# Reading the interface of a minibinder and a GntR regulator

Our target was a bacterial GntR family transcriptional regulator.

Target sequence: MNIVVSNTSGVPIYEQIAKAIKNEILSGDLKENSALPSIRSLASELRVSVITTKRAYEELERDGFIYTLPGKGSYVAEQNKELLMEEKLREIEEKLGEAIDIANSIGLNFEELVGMLKTLKEL

Starting binder: SLLDKVKALFEALGDEDNVEFLDDGSLKYYFGEGIPMTLEETVALFRMAFADDPDYFKNPEQAEAALNQ

Predicted complex (target, then binder):
Amino acid sequence: MNIVVSNTSGVPIYEQIAKAIKNEILSGDLKENSALPSIRSLASELRVSVITTKRAYEELERDGFIYTLPGKGSYVAEQNKELLMEEKLREIEEKLGEAIDIANSIGLNFEELVGMLKTLKEL
Amino acid sequence: SLLDKVKALFEALGDEDNVEFLDDGSLKYYFGEGIPMTLEETVALFRMAFADDPDYFKNPEQAEAALNQ
């Protein structure tokens, strides 16, 4: 597992960890029912507190990306079609929001932005 | 005491139900498995977590007070 965290990004470290793991699950790099590292092992590897790593795993479990078996550890949960669809839609909205912010910053109007999107779709 | 500081930190975090204090003066912190930690180690780990995100704590003011004892 290849996770990079930053103290200077303005994003809490636990959110960075959770997002990195979520992205590996959604990409298929972490397979259903495969084991995640223990929170102690990951905390040591990333040089962060086990409290921070536990927070990240709790968020992933709350969101349905992993499950935890007492005495055994945490595992990638079965990705249902609805959860996958919801996460892909959220990703699309985030990227469109970023494009809209850039367009606003240079005064590109809505019709021009839609035109760009239509052109890209034809490529 | 160091024990009292650690208890206050877990209380401030809101996670005291997941800690087991052991007869040898150490503890286990549970998430699926029990992670053995010393009291000194635990304070250091709380200091790191608080510095990263004070708002993760249920009571950040209590956590800060305990860390500054």

All structures and binding effects here were model predictions, so experiments might tell a different story.

## The binder's second helix and its loops

The short version for the first trial, p.Asp52Ile with p.Asp53Met: much worse predicted binding. Both binder aspartates had rested against target Pro12, and Asp52 had hydrogen-bonded to the backbone of target Ile13. Isoleucine's side chain cannot make that bond, and the variant could not be placed reliably. The template, meaning the best design so far, remained the starting sequence.

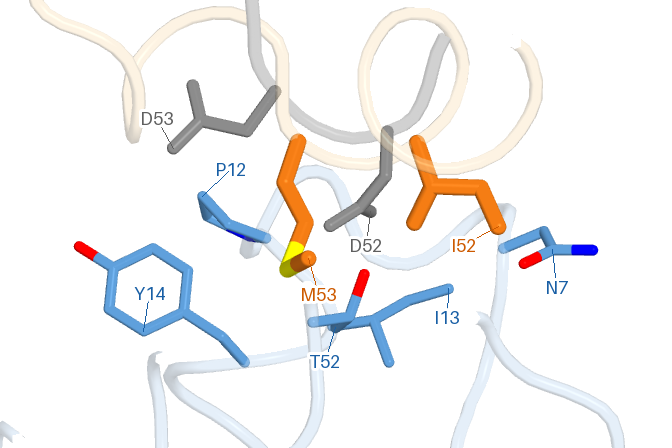
Here p.Asp52Ile and p.Asp53Met are overlaid on the template's pose near target Pro12 and Ile13, with old side chains gray, new ones orange and target residues blue. The close-ups each come from a single predicted structure, whose polar contacts are dashed; only those that persist from model to model count as bonds in the text.

After p.Asp53Met alone, the binder was predicted to bind tighter. Where aspartate had met only target Pro12, methionine reached from its loop to target Tyr14, Ile51, Thr52 and Arg55, plausibly burying more nonpolar surface. This became the template, and it pointed to Ile52 as the trouble in the previous pair.

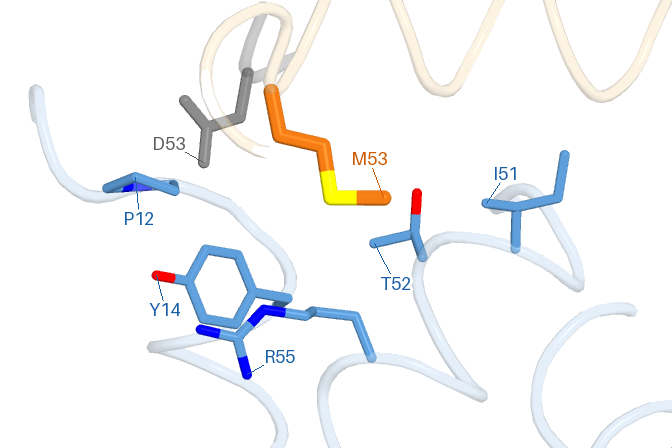
The replacement p.Asp53Met is shown among target Pro12, Tyr14, Ile51, Thr52 and Arg55.

For p.Glu33Lys, computed binding was far lower. The binder's loop glutamate had lain against target Gly71, and the variant had no dependable pose. Repulsion from nearby target Lys72 was one possible reason, though the old contact alone did not explain it.

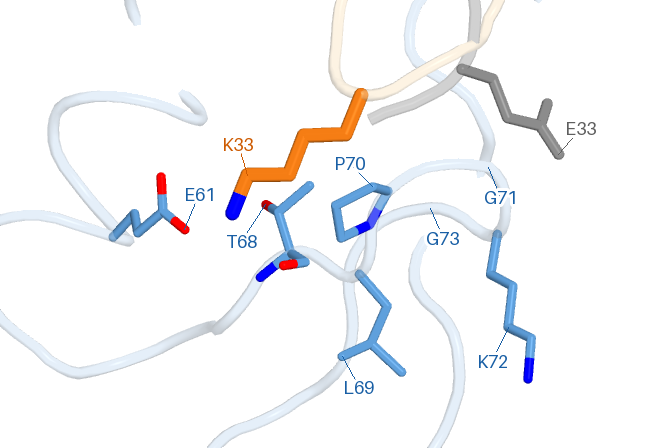
An overlay on the template's pose shows p.Glu33Lys near target Gly71 and Lys72.

The short version for p.Pro36Thr with p.Ala49Tyr: much weaker expected binding. The backbone of binder Pro36 had hydrogen-bonded to target Arg40, while binder Ala49 sat against target Ile51. No convincing complex emerged. Perhaps tyrosine was too large for alanine's space, but the two effects could not be separated.

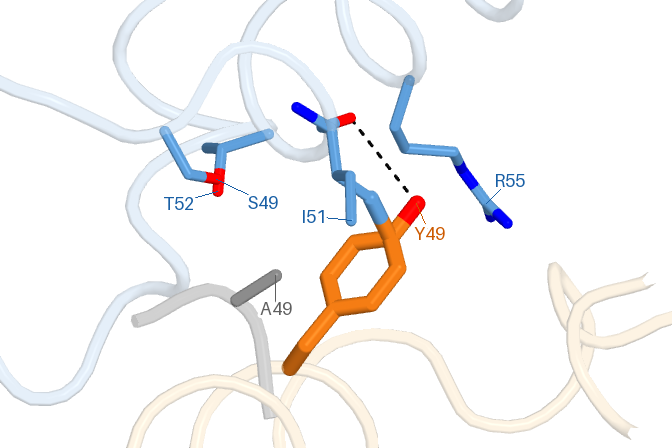
Target Ser49, Ile51, Thr52 and Arg55 surround p.Ala49Tyr.

After p.Asp52Glu with p.Tyr56Met, the binder was predicted to bind more loosely. Binder Glu52 traded the bond to target Ile13 for bonds to the target's Ser49 backbone and Thr52. Binder position 56 gave up contact with target Arg55 and a hydrogen bond to Glu58, settling against Tyr14 and Ile51. Notice the neighbor, too: binder Met53 left target Ile51 and Thr52 for Pro12. The losses may have outweighed the new contacts.

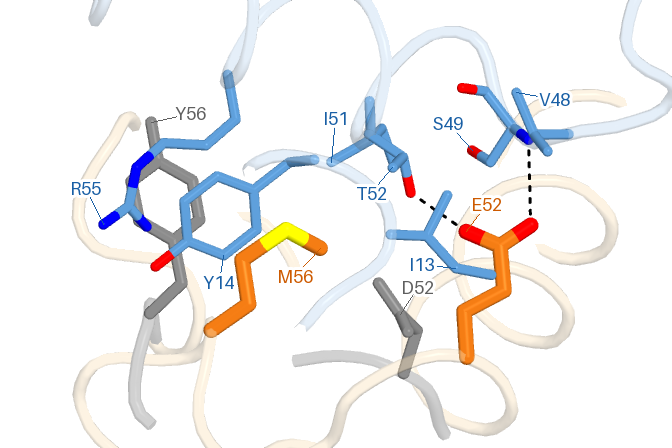
Both p.Asp52Glu and p.Tyr56Met appear with target Ile13, Tyr14, Ser49, Ile51 and Thr52.

## Around target Ile39, Ile51 and Lys54

For p.Asn18Tyr with p.Phe46Thr, modelled binding fell steeply. Binder Asn18 had only grazed target Lys54, whereas binder Phe46 had leaned on target Ile51. With no trustworthy pose, either added bulk in the loop or lost hydrophobic cover from the helix could have been responsible.

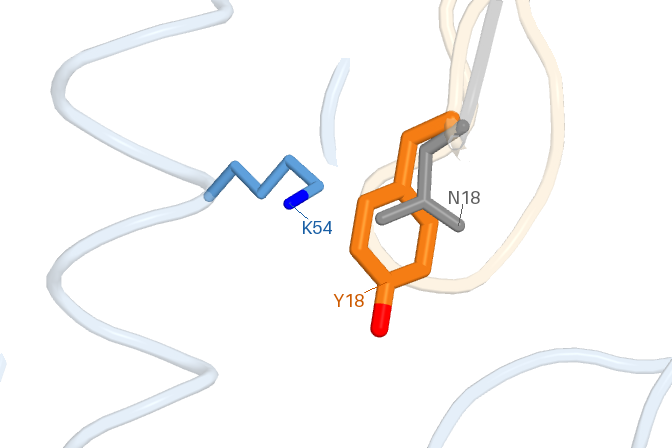
Here p.Asn18Tyr is laid onto the template's pose beside target Lys54.

The short version for p.Phe31Gly with p.Ile35Phe: worse predicted binding. The binder's Phe31 ring had nestled among target Ile39, Lys54, Tyr57, Glu58 and Thr68, and glycine merely brushed Ile39 and Lys54. Binder Phe35 touched target Arg40 and Val50, and binder Glu33 picked up target Ser38 and Ile39, but binder Asp15 and Tyr29 both lost target Lys54. Emptying the ring's site may have unsettled its surroundings, although neither replacement was tried alone.

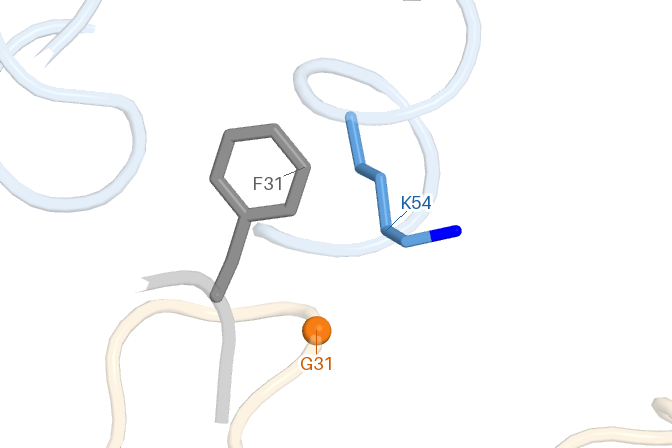
With the old binder laid onto the new pose, p.Phe31Gly appears beside target Lys54.

After p.Ile35Ser with p.Leu45Arg, the expected hold was far looser. Binder Ile35 had covered target Ile39 and Arg40, and binder Leu45 had met target Ser49 and Val50. The variant's placement was uncertain. Two greasy side chains had become polar, and the added positive charge may have been unwelcome near target Arg40.

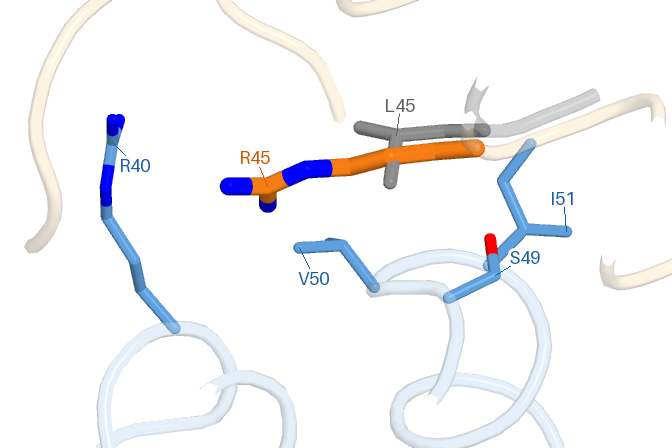
On the template's pose, p.Leu45Arg is drawn with target Arg40, Ser49, Val50 and Ile51.

For p.Met53Asn, predicted binding was much lower. Binder Met53 had spanned target Tyr14, Ile51, Thr52 and Arg55, and asparagine left no credible arrangement. Like the original aspartate, it was probably too short and polar for that patch.

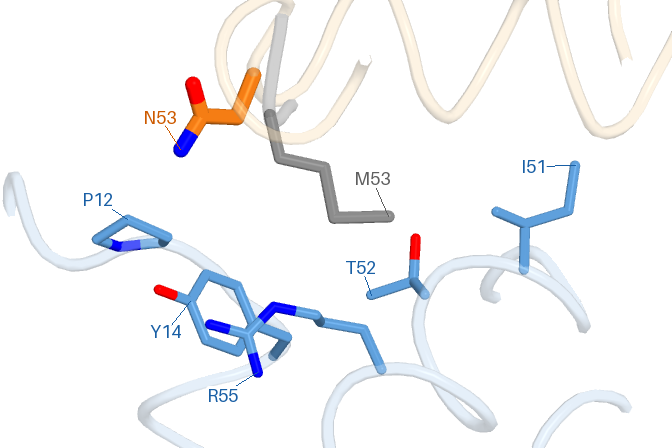
The overlay places p.Met53Asn on the template's pose near target Tyr14, Ile51, Thr52 and Arg55.

## The target's Gly71 loop, Arg40 and Ser49–Ile51 stretch

The short version for p.Gly32Thr with p.Pro36Glu: weaker computed binding. Both binder positions kept their backbone hydrogen bonds, to target Gly71 and Arg40 respectively. Threonine also pressed against target Thr68 and Gly73, while binder Phe31 lost Thr68 and binder Glu33 lost Gly71. A branched side chain may have crowded a loop that suited glycine.

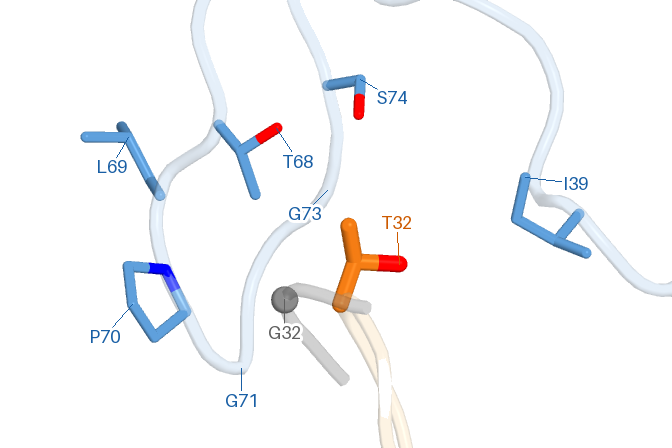
Target Thr68, Gly71 and Gly73 frame p.Gly32Thr.

After p.Leu45Asp with p.Tyr56Met, the binder was expected to bind tighter, and the pair joined Met53 in the template. Binder Leu45 had made a backbone hydrogen bond to target Ser49. Aspartate instead bonded to the backbone of target Val50 and Ile51, at the start of a helix, where exposed amide groups generally welcome a carboxylate.

Meanwhile, binder Met56 lay against target Tyr14 and Arg55, without tyrosine's bond to Glu58. Binder Met53 again shifted toward target Pro12, and binder Phe31 gained target Glu61. Helix capping was an attractive explanation, but no variant isolated it.

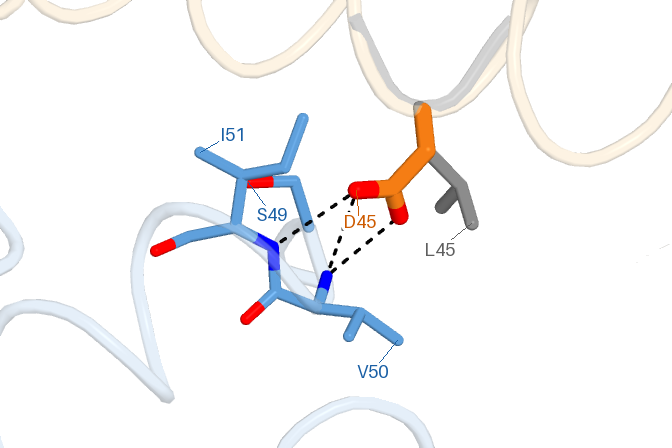
The replacement p.Leu45Asp is shown with target Ser49, Val50 and Ile51.

For p.Met37Glu with p.Met56Phe, modelled binding dropped sharply. Binder position 37 exchanged contact with target Val50 for a salt bridge to Arg40, while binder Phe56 kept methionine's partners. Elsewhere, binder Phe31 lost target Glu61 and Thr68, and binder Ile35 lost target Ile39. The salt bridge apparently could not make up for the disturbed packing, whichever replacement caused it.

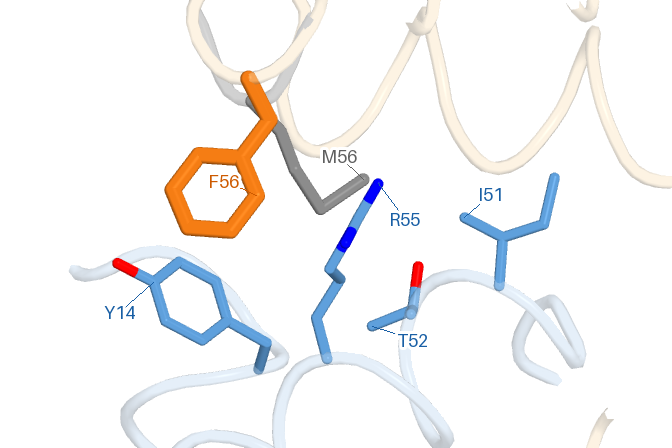
Here p.Met56Phe appears with target Tyr14, Ile51, Thr52 and Arg55.

The short version for p.Phe46Asn with p.Asp52Thr: far worse predicted binding. The pair removed the binder's ring from target Ile51 and replaced the aspartate bonded to the backbone of target Ile13. No reliable complex remained to show which mattered more.

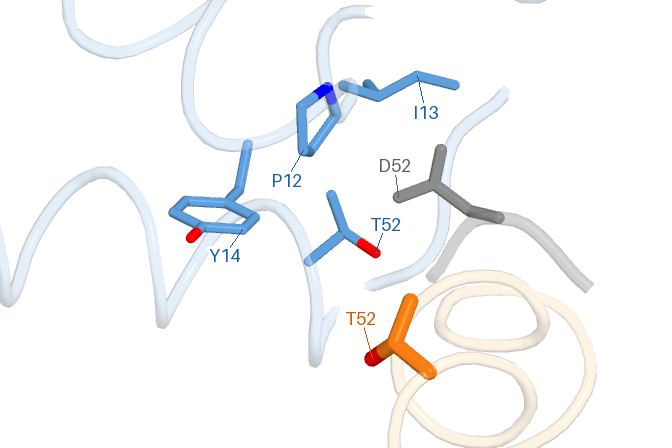
Laid onto the template's pose, p.Asp52Thr sits near target Pro12, Ile13, Tyr14 and Thr52.

## The binder's strands

After p.Pro36Glu alone, the binder was predicted to bind about as before, and the template kept proline. The hydrogen bond to target Arg40 survived, presumably because it used the binder's backbone. That cast suspicion on Thr32 in the earlier pairing, although the template had since changed.

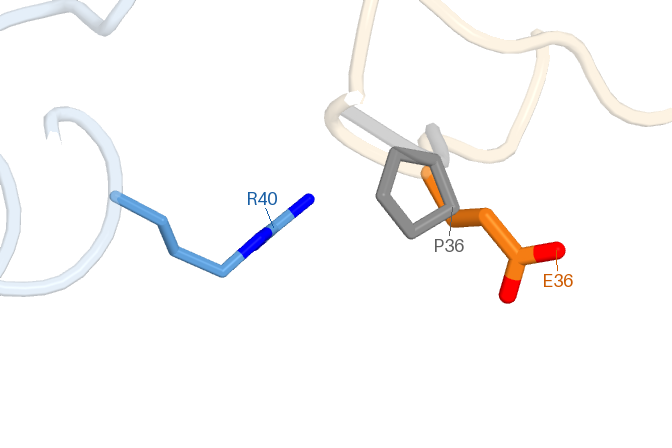
The replacement p.Pro36Glu is drawn beside target Arg40.

For p.Ile35Val, computed binding was roughly steady. The shorter side chain kept target Arg40 and Val50 but lost Ile39. Binder Tyr29 gained target Ile51 as binder Phe31 let go of target Glu61. A smaller branched hydrophobe seemed sufficient, though the template retained isoleucine.

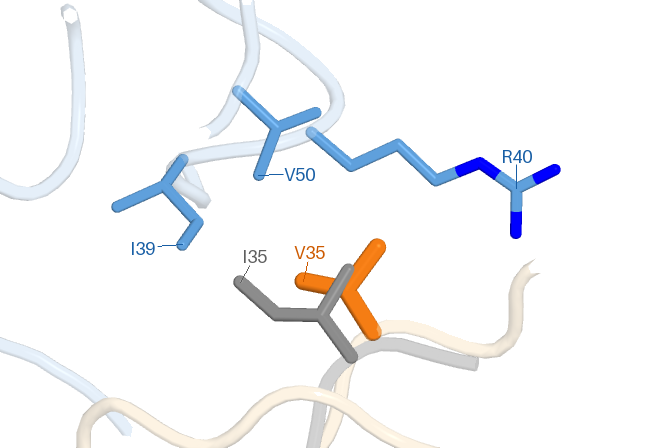
Target Ile39, Arg40 and Val50 are shown around p.Ile35Val.

The short version for p.Tyr30Ala: much poorer expected binding. Binder Tyr30 had hardly reached target Lys54, and alanine actually sat against both Ile39 and Lys54. But consider the next residue: binder Phe31 lost target Lys54, Tyr57 and Glu58. The tyrosine may have been a support, holding the neighboring ring in position.

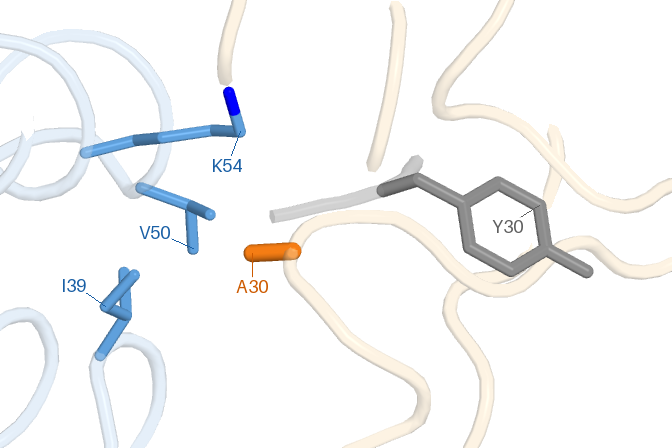
Here p.Tyr30Ala appears with target Ile39, Val50 and Lys54.

## Around target Ile13, Tyr14 and Thr52

After p.Asp52Glu with p.Met56Gln, the binder was predicted to bind tighter, and both entered the template. Binder Glu52 gave up aspartate's backbone bond to target Ile13 but still touched that residue, reached Val48, and hydrogen-bonded to Ser49 and Thr52. Binder Gln56 formed hydrogen bonds with target Tyr14 and Arg55, where methionine had only rested. Binder Met53 also regained target Tyr14 and Ile51.

Recall that Glu52 had fared worse when paired with Met56, in a binder still carrying Leu45. Its value may therefore have depended on its neighbors, and neither replacement could claim this gain alone.

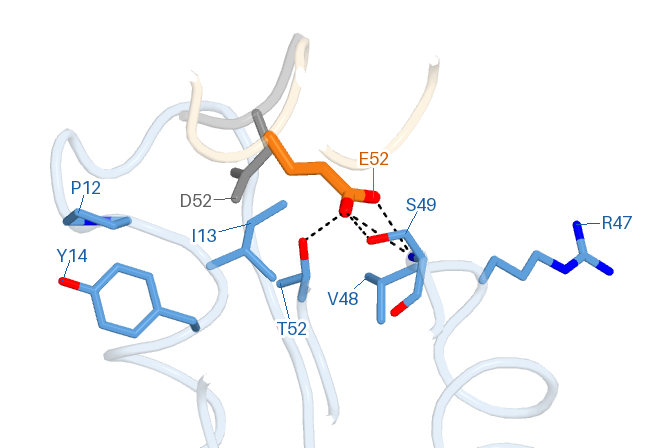
The replacement p.Asp52Glu is shown among target Ile13, Val48, Ser49 and Thr52.

For p.Pro36Ala with p.Glu52Phe, predicted binding was far lower, and the binder could not be positioned with confidence. Phenylalanine could not reproduce glutamate's hydrogen bonds to target Ser49 and Thr52. Since binder position 36 had tolerated glutamate and kept its bond to target Arg40, Phe52 was the likelier cause, though alanine was never tried alone.

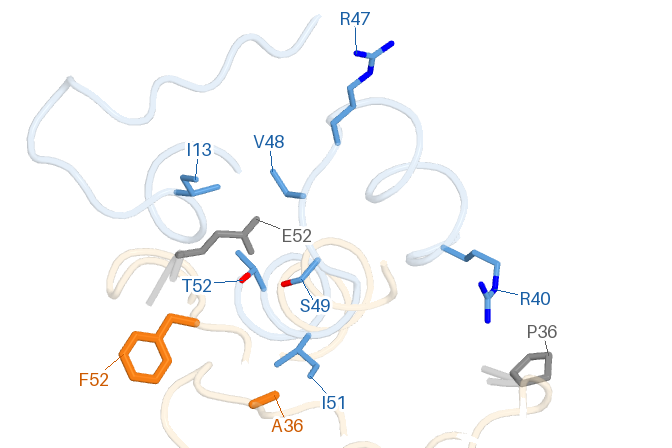
Both p.Glu52Phe and p.Pro36Ala are overlaid on the template's pose with target Ile13, Arg40, Ser49 and Thr52.

## The whole interface

The best design in the series carried p.Leu45Asp, p.Asp52Glu, p.Asp53Met and p.Tyr56Gln. It was predicted to bind far better than the start, with a confidently modelled interface.

Its sequence: SLLDKVKALFEALGDEDNVEFLDDGSLKYYFGEGIPMTLEETVADFRMAFAEMPDQFKNPEQAEAALNQ

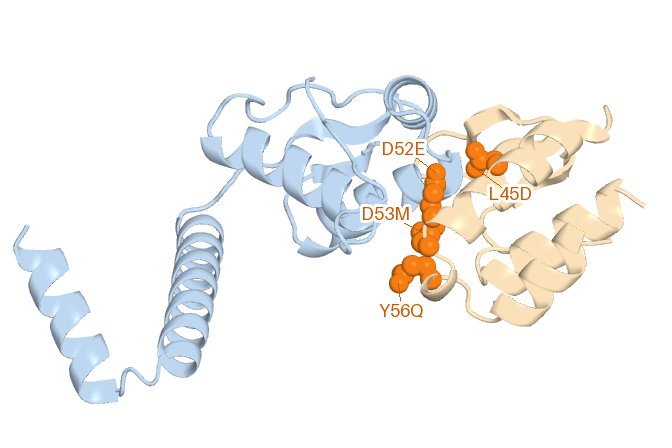
The whole complex shows the target in pale blue and the binder in pale orange, with side chains that differ from the start as orange spheres.

So what did this target want? The predictions favored an aromatic ring at binder position 31, set among target Ile39, Lys54 and Tyr57 and flanked by the binder's own Tyr30 and Gly32. In the favored design, binder Leu13, Tyr29, Phe46 and a small Ala49 enclosed target Ile51, while binder Asp15 formed a salt bridge with target Lys54. The clearest single gain came from a long, flexible, nonpolar methionine at binder position 53. Position 35 accepted isoleucine or valine, and position 36 contributed through its backbone.

Around that packing, the predictions favored hydrogen bonding, on the evidence of paired replacements: binder Asp45 at the start of the target's helix, Glu52 reaching target Ser49 and Thr52, and Gln56 meeting target Tyr14 and Arg55.

They argued against lysine at binder position 33, alanine at 30, a short polar residue at 53 and a hydrophobe at 52. Less certainly, because the replacements came in pairs, they also disfavored adding bulk at 32 or 49 and removing the rings at 31 or 46.